Researcher: A glutamate sits on a helix of our target, between a lysine and a hydrophobic patch. The target is an antibiotic biosynthesis monooxygenase from Desulfuromonadales, and the binder is a 76-residue minibinder.

Target sequence: MPMLDATIKMTVPPEKRKEVLQTLKAILVLIRREQGCISCNCYVDVENENIIFFNEEWDTSEDLNTHLRSVHFSILIGAMKLLNNEPEIRFNMIASTAGAEAVKAARPREAENLQNY

Starting binder: FSNMSREEQARVLIKELKEMLADYKKRLKKYKKLKKEAKKEGGKGGKKKLKKAKQEVAWNKFLIPAAKYIIREGSQ

Predicted starting complex, target first:
Amino acid sequence: MPMLDATIKMTVPPEKRKEVLQTLKAILVLIRREQGCISCNCYVDVENENIIFFNEEWDTSEDLNTHLRSVHFSILIGAMKLLNNEPEIRFNMIASTAGAEAVKAARPREAENLQNY
Amino acid sequence: FSNMSREEQARVLIKELKEMLADYKKRLKKYKKLKKEAKKEGGKGGKKKLKKAKQEVAWNKFLIPAAKYIIREGSQ
Repeated sequence: MPMLDATIKMTVPPEKRKEVLQTLKAILVLIRREQGCISCNCYVDVENENIIFFNEEWDTSEDLNTHLRSVHFSILIGAMKLLNNEPEIRFNMIASTAGAEAVKAARPREAENLQNY
Repeated sequence: FSNMSREEQARVLIKELKEMLADYKKRLKKYKKLKKEAKKEGGKGGKKKLKKAKQEVAWNKFLIPAAKYIIREGSQ
């Protein structure tokens, strides 16, 4: 079955940034212990330190749905609602993946395989 | 062995959160007092202070049980 990806984009008020990040760091530990969590990471935008991405990967939709009903997710979303910042949430179903070979396939020297002409 | 284990990282975060929990409780008491004072002041200035105090009360009222939950679960 395809892996599931959840991405949550949050814009955090500067005066609350430290408290939000501390809470997110601690929740990451707990989310990673949940059944079916493949990974859970938090990223800060290099051009705007107040933009935070929270990314989760899940084995199954059942495990993701259990997570969405959890206290962990409630804390994450509750914090953003109280800061008057509606999070942007996206769910993706990963049908296939490719490695570094896709980079070679896309580069011009691969497209210039002229020795076959 | 250069990297902190996930267990060690969790212990550090829980210790920090315990310290912050005490601060959250102090701030809640402070902002409840400021909220009461802003209601008494009234006028446009009092309304602005009241709005901010209400937000800070709600924020700290959220942080306290969230921190307690995380500390309890992370210590198991």

Modeller: Every structure and binding outcome we discuss is a computed prediction, not a measurement.

Researcher: Each mutation is made in the best binder so far, the reference. How should Trp59Lys rank against it?

Modeller: Far below, by prediction. On the binder's second helix, Trp59 rests against target Lys16, Val20, Ala79, Leu82 and Leu83 and hydrogen-bonds to that glutamate, Glu19. The mutant cannot be placed reliably, perhaps because a flexible, charged chain is a poor cover for a largely hydrophobic patch.

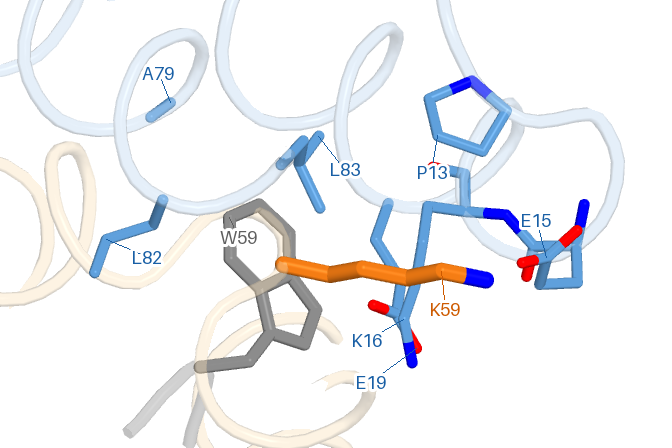
Trp59Lys laid onto the earlier pose, with the old side chain gray, the new one orange and target residues, including Lys16, Glu19 and Leu82, blue. Only one of the repeated predictions is pictured each time, with dashes for its possible hydrogen bonds; the text goes by what most predictions agree on, which may be fewer bonds.

Researcher: Is Arg27Lys a help, a hindrance or neither?

Modeller: A predicted hindrance. Either residue reaches from the first helix to form a salt bridge with target Glu19, so the contacts don't explain the difference.

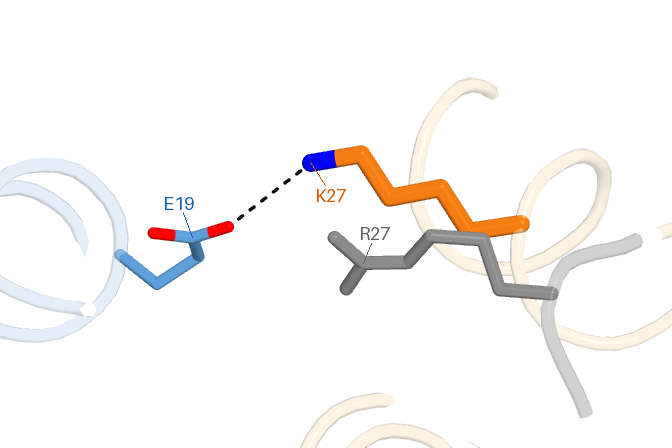
Arg27Lys beside target Glu19.

Researcher: What is the expected outcome of Phe62Ile?

Modeller: Binding is likely to be greatly impaired. Phe62, on the second helix, covers target Ile75, Gly78, Ala79 and Leu82, while the mutant finds no dependable binding position. A shorter, branched side chain probably cannot fill the space above the target's glycine and alanine.

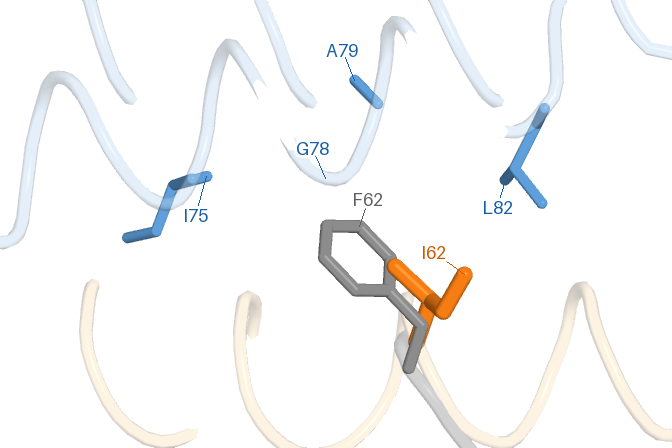
Phe62Ile with target Ile75, Gly78, Ala79 and Leu82.

Researcher: What is the predicted effect of Trp59Tyr?

Modeller: Positive, so this becomes the reference. Tyrosine keeps the hydrogen bond to target Glu19 and most of the packing, trading target Val20 for contact with Glu19. Binder Leu63 gains target Ala79, though binder Ile70 leaves target Ala26, and binder Arg27 and Lys52 approach the target's like-charged Lys16. The smaller ring may seat more comfortably.

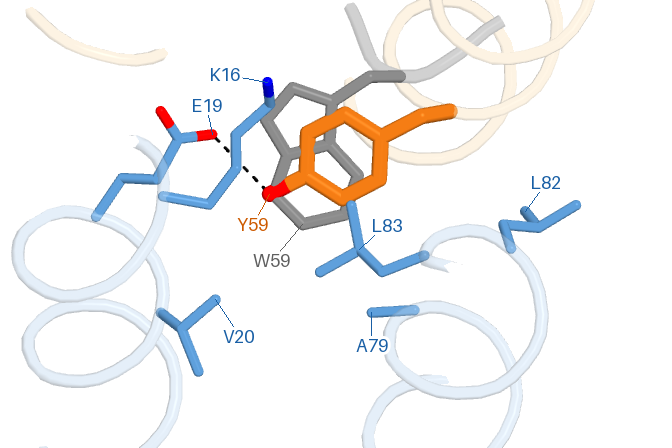
Trp59Tyr among target Lys16, Glu19, Val20, Ala79, Leu82 and Leu83.

Researcher: Does Leu17Gln weaken or strengthen the grip?

Modeller: It strengthens the modelled grip and is carried forward. Leu17, on the first helix, only grazes target Ala26, whereas glutamine settles against it, and binder Glu16 gains a salt bridge to target Lys25. An unbranched polar side chain may suit this partly polar stretch.

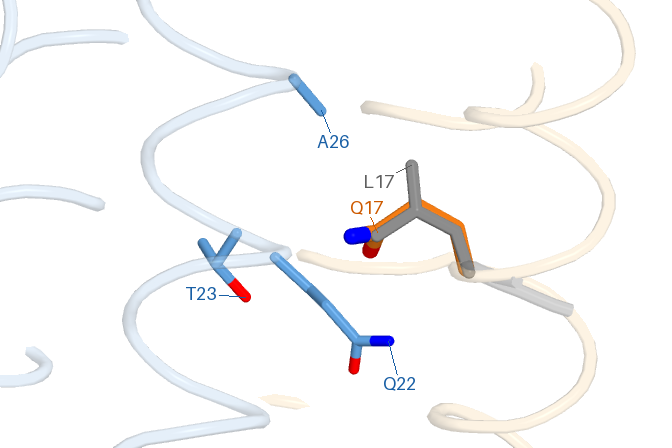
Leu17Gln with target Gln22, Thr23 and Ala26.

Researcher: Is Tyr69Val affinity-enhancing, affinity-reducing or affinity-neutral?

Modeller: Affinity-neutral, as computed, so tyrosine stays. At this second-helix position, valine still meets target Val71 and Ile75 but gives up the packing and hydrogen bond with target His72. Binder Glu73 takes over both, which may compensate, although binder Glu16 loses its salt bridge.

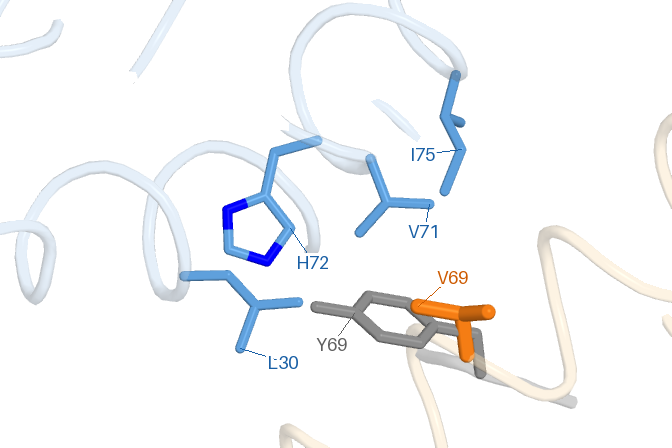
Tyr69Val with target Leu30, Val71, His72 and Ile75.

Researcher: Where does Glu73Gln rank?

Modeller: Level with the reference in predicted binding, and it isn't kept. Both residues, late in the second helix, lie against target Leu30, which needs no charge. A hydrogen bond from the binder's backbone to target Arg33 disappears at no evident cost.

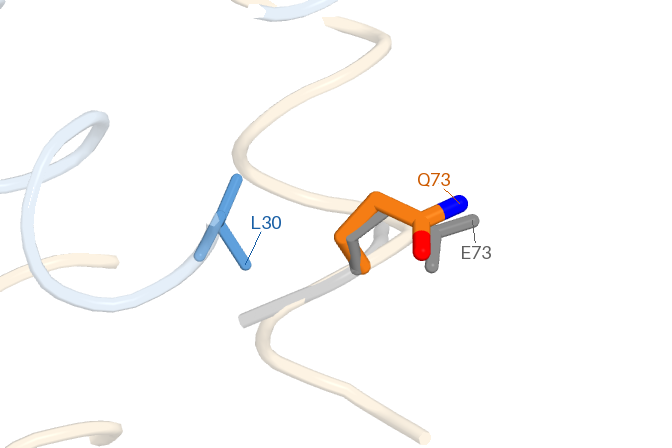
Glu73Gln beside target Leu30.

Researcher: What is your verdict on Gln76Glu, help or hindrance?

Modeller: Neither, the predictions say, so the reference stands. The binder's terminal glutamine just brushes target Arg33, and glutamate makes no lasting contact despite its complementary charge.

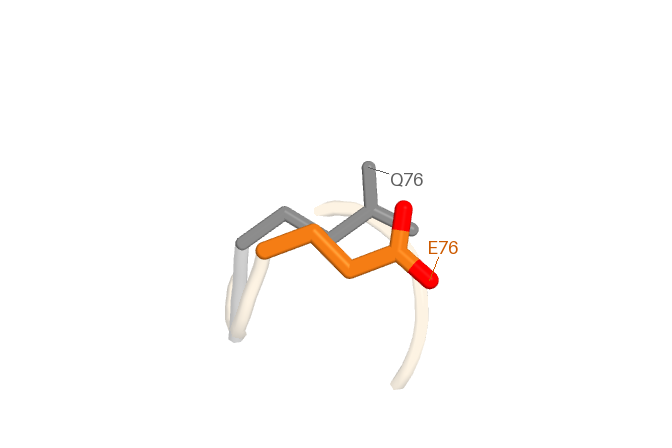
Gln76Glu, with no target residue close enough to draw.

Researcher: What should we expect from Gln55Arg?

Modeller: Binding is likely comparable, so glutamine remains. On the second helix, Gln55 hydrogen-bonds to the backbone of target Leu82. Arginine leans on target Asn84 instead, and binder Lys52 is no longer near target Lys16. The exchange appears about even.

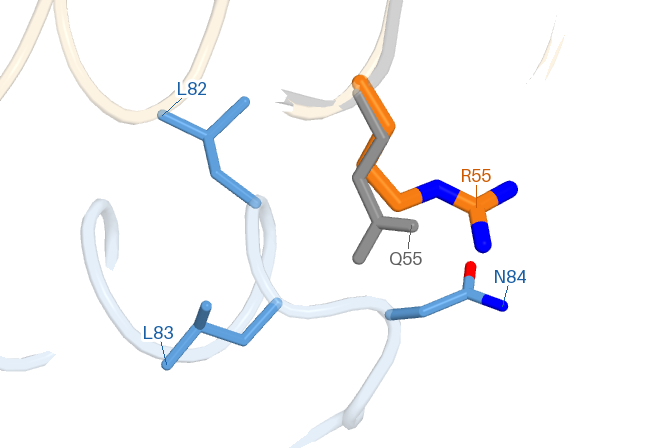
Gln55Arg with target Leu82, Leu83 and Asn84.

Researcher: Briefly, what is the effect of Ala58Gly?

Modeller: Strongly negative, by prediction. Ala58 only skims target Leu82, and glycine has no stable contact. Some contacts form elsewhere, but binder Glu56 loses its salt bridge to target Lys16, and binder Met20 leaves target Gln22. Glycine may loosen the second helix just beside Tyr59.

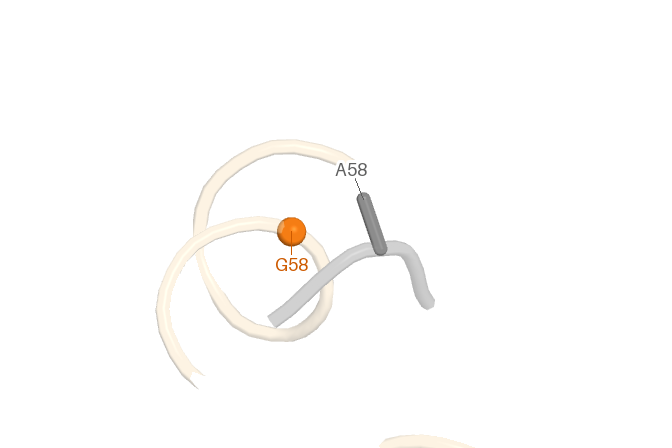
Ala58Gly, with the old binder laid onto the new pose and no target residue near enough to draw.

Researcher: What does Phe62Asp do to the grip?

Modeller: It is predicted to weaken it greatly. Aspartate keeps target Leu82 but loses the ring's hold on Ile75, Gly78 and Ala79. As with isoleucine, the side chain seems too short, and putting a charge against nonpolar surface probably adds a penalty.

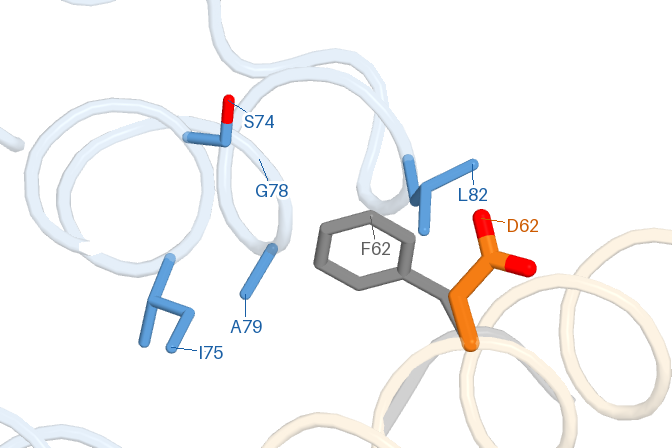
Phe62Asp with target Ser74, Ile75, Gly78, Ala79 and Leu82.

Researcher: How would you categorise Ala58Tyr?

Modeller: Sharply affinity-reducing, as modelled. Like alanine, tyrosine hardly reaches target Leu82. Binder Leu13 and Leu63 lose target Ala26 and Ala79 respectively, though binder Ile70 gains packing. With glycine also faring badly, I infer that this position needs a small residue that favors a helix.

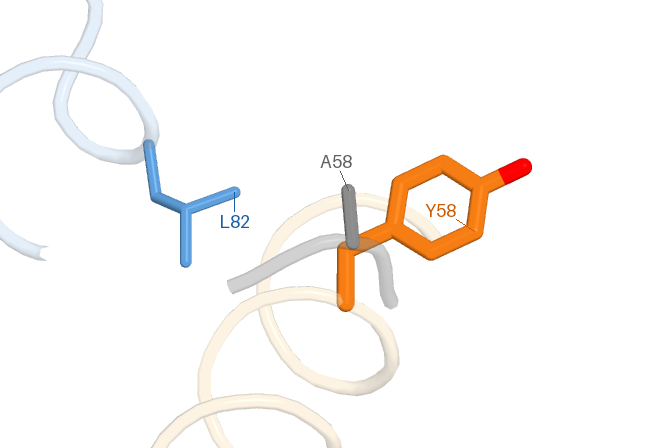
Ala58Tyr beside target Leu82.

Researcher: How does Gly42Lys rank against the reference?

Modeller: Level in the predictions, and it isn't adopted. Neither residue makes a persistent target contact from this binder loop. The salt bridge from binder Glu16 to target Lys25 drops out without apparent harm.

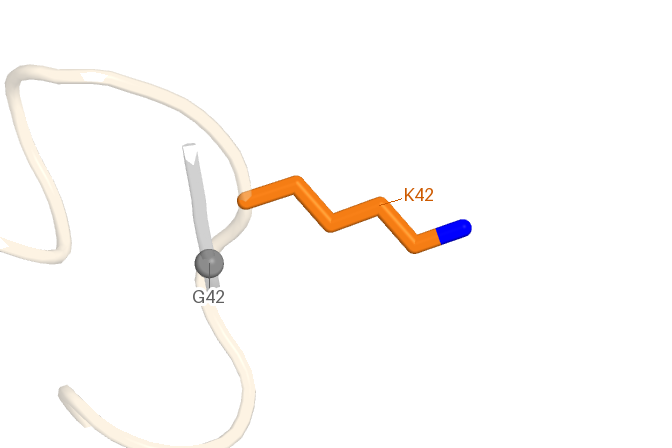
Gly42Lys, with no target residue within drawing range.

Researcher: Does Gln55Lys help or hinder?

Modeller: Neither, as computed, so the reference is unchanged. Like arginine, lysine swaps the hydrogen bond to target Leu82's backbone for contact with target Asn84. This position seems to accept various long polar side chains.

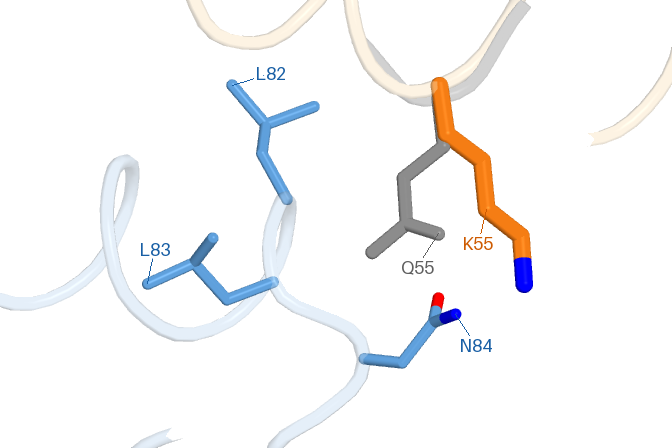
Gln55Lys with target Leu82, Leu83 and Asn84.

Researcher: What is the expected result of Ala66Ile?

Modeller: Binding is likely impaired. Both residues contact target Ile75 from the second helix, but with isoleucine, binder Tyr59, Phe62 and Leu63 lose target Leu82, Ile75 and Ala79 respectively. The added bulk may prop the helix away from the target.

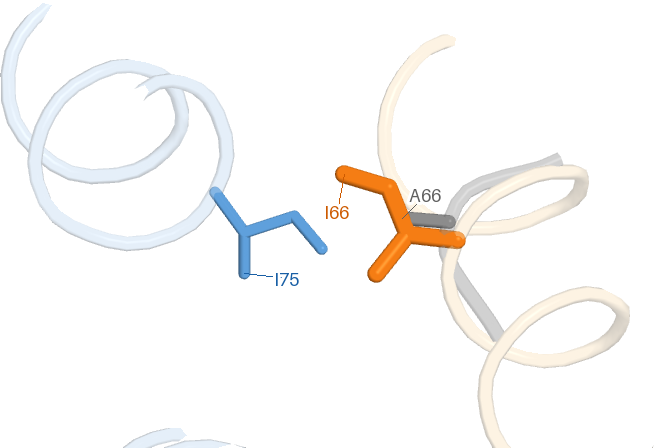
Ala66Ile beside target Ile75.

Researcher: And the predicted effect of Tyr59Phe?

Modeller: Negative. Phenylalanine still meets target Lys16, Glu19 and Leu83 and touches Ala79 in place of Leu82, but it has no hydroxyl to hydrogen-bond with Glu19. That loss plausibly outweighs the contacts gained along the binder's first helix.

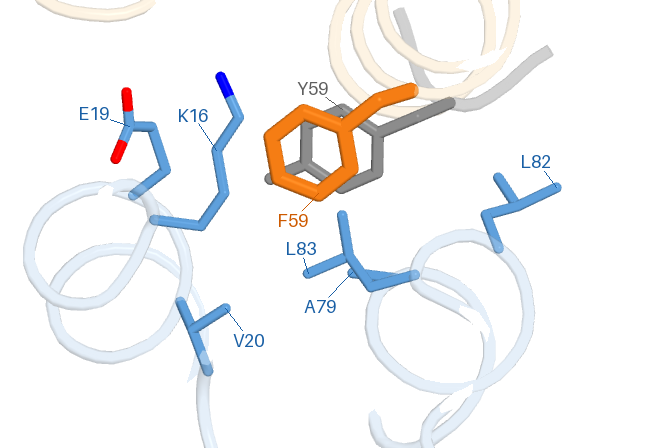
Tyr59Phe among target Lys16, Glu19, Val20, Ala79, Leu82 and Leu83.

Researcher: Does Met20Leu loosen or tighten the grip?

Modeller: It tightens the predicted grip, giving a new reference. Met20, on the first helix, lies against target Glu19 and Gln22. Leucine keeps only Glu19, while binder Gln17 gains a hydrogen bond to target Thr23. The more compact side chain may let that neighbor settle into place.

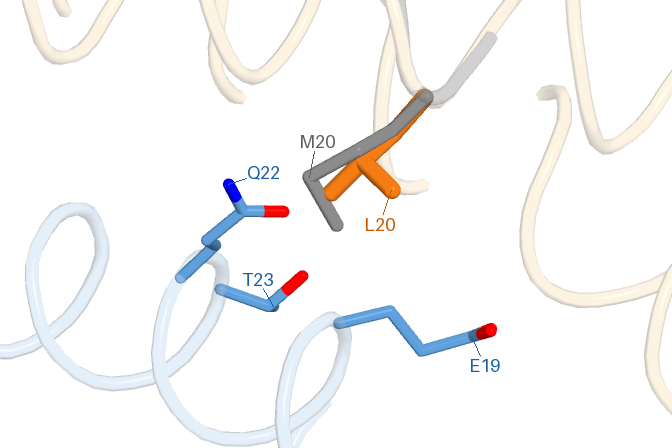
Met20Leu with target Glu19, Gln22 and Thr23.

Researcher: Which affinity category does Tyr59Trp fall into?

Modeller: Strongly affinity-reducing, by prediction. Tryptophan retains tyrosine's contacts, including the hydrogen bond, and adds target Val20 and Ala79. However, binder Gln17 loses target Thr23, binder Glu16 loses target Gln22, and binder Leu20 shifts from target Glu19 to Gln22. The larger ring may gain local packing at the first helix's expense.

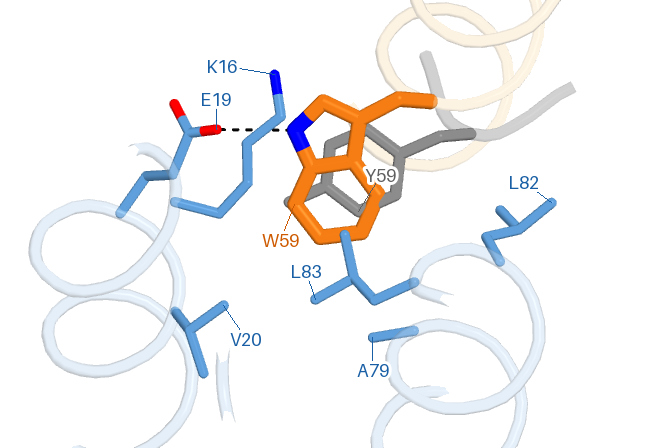
Tyr59Trp among target Lys16, Glu19, Val20, Ala79, Leu82 and Leu83.

Researcher: Which design is best overall?

Modeller: Leu17Gln/Met20Leu/Trp59Tyr, which is predicted to bind far better than the start, with a confidently modelled interface.

Final binder: FSNMSREEQARVLIKEQKELLADYKKRLKKYKKLKKEAKKEGGKGGKKKLKKAKQEVAYNKFLIPAAKYIIREGSQ

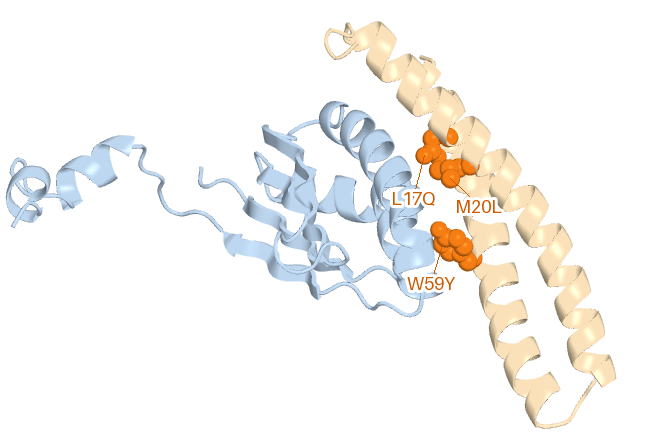
The final complex, with the target pale blue, the binder pale orange and the side chains that differ from the start as orange spheres.

Researcher: So what does this target want from a binder?

Modeller: The predictions favor two aromatic anchors on the binder's second helix: Tyr59, with a hydroxyl for target Glu19, and Phe62, spread over target Ile75, Gly78, Ala79 and Leu82. Beside them, alanine is preferred at binder positions 58 and 66. On the first helix, they favor polar Gln17 facing target Thr23 and Ala26, with compact Leu20 and charged Arg27 both meeting target Glu19.

Binder positions 42, 55, 69, 73 and 76 tolerate the mutations tried. The predictions argue against lysine, phenylalanine or tryptophan at 59, short side chains at 62, lysine at 27, glycine at 58, and extra bulk at 58 or 66.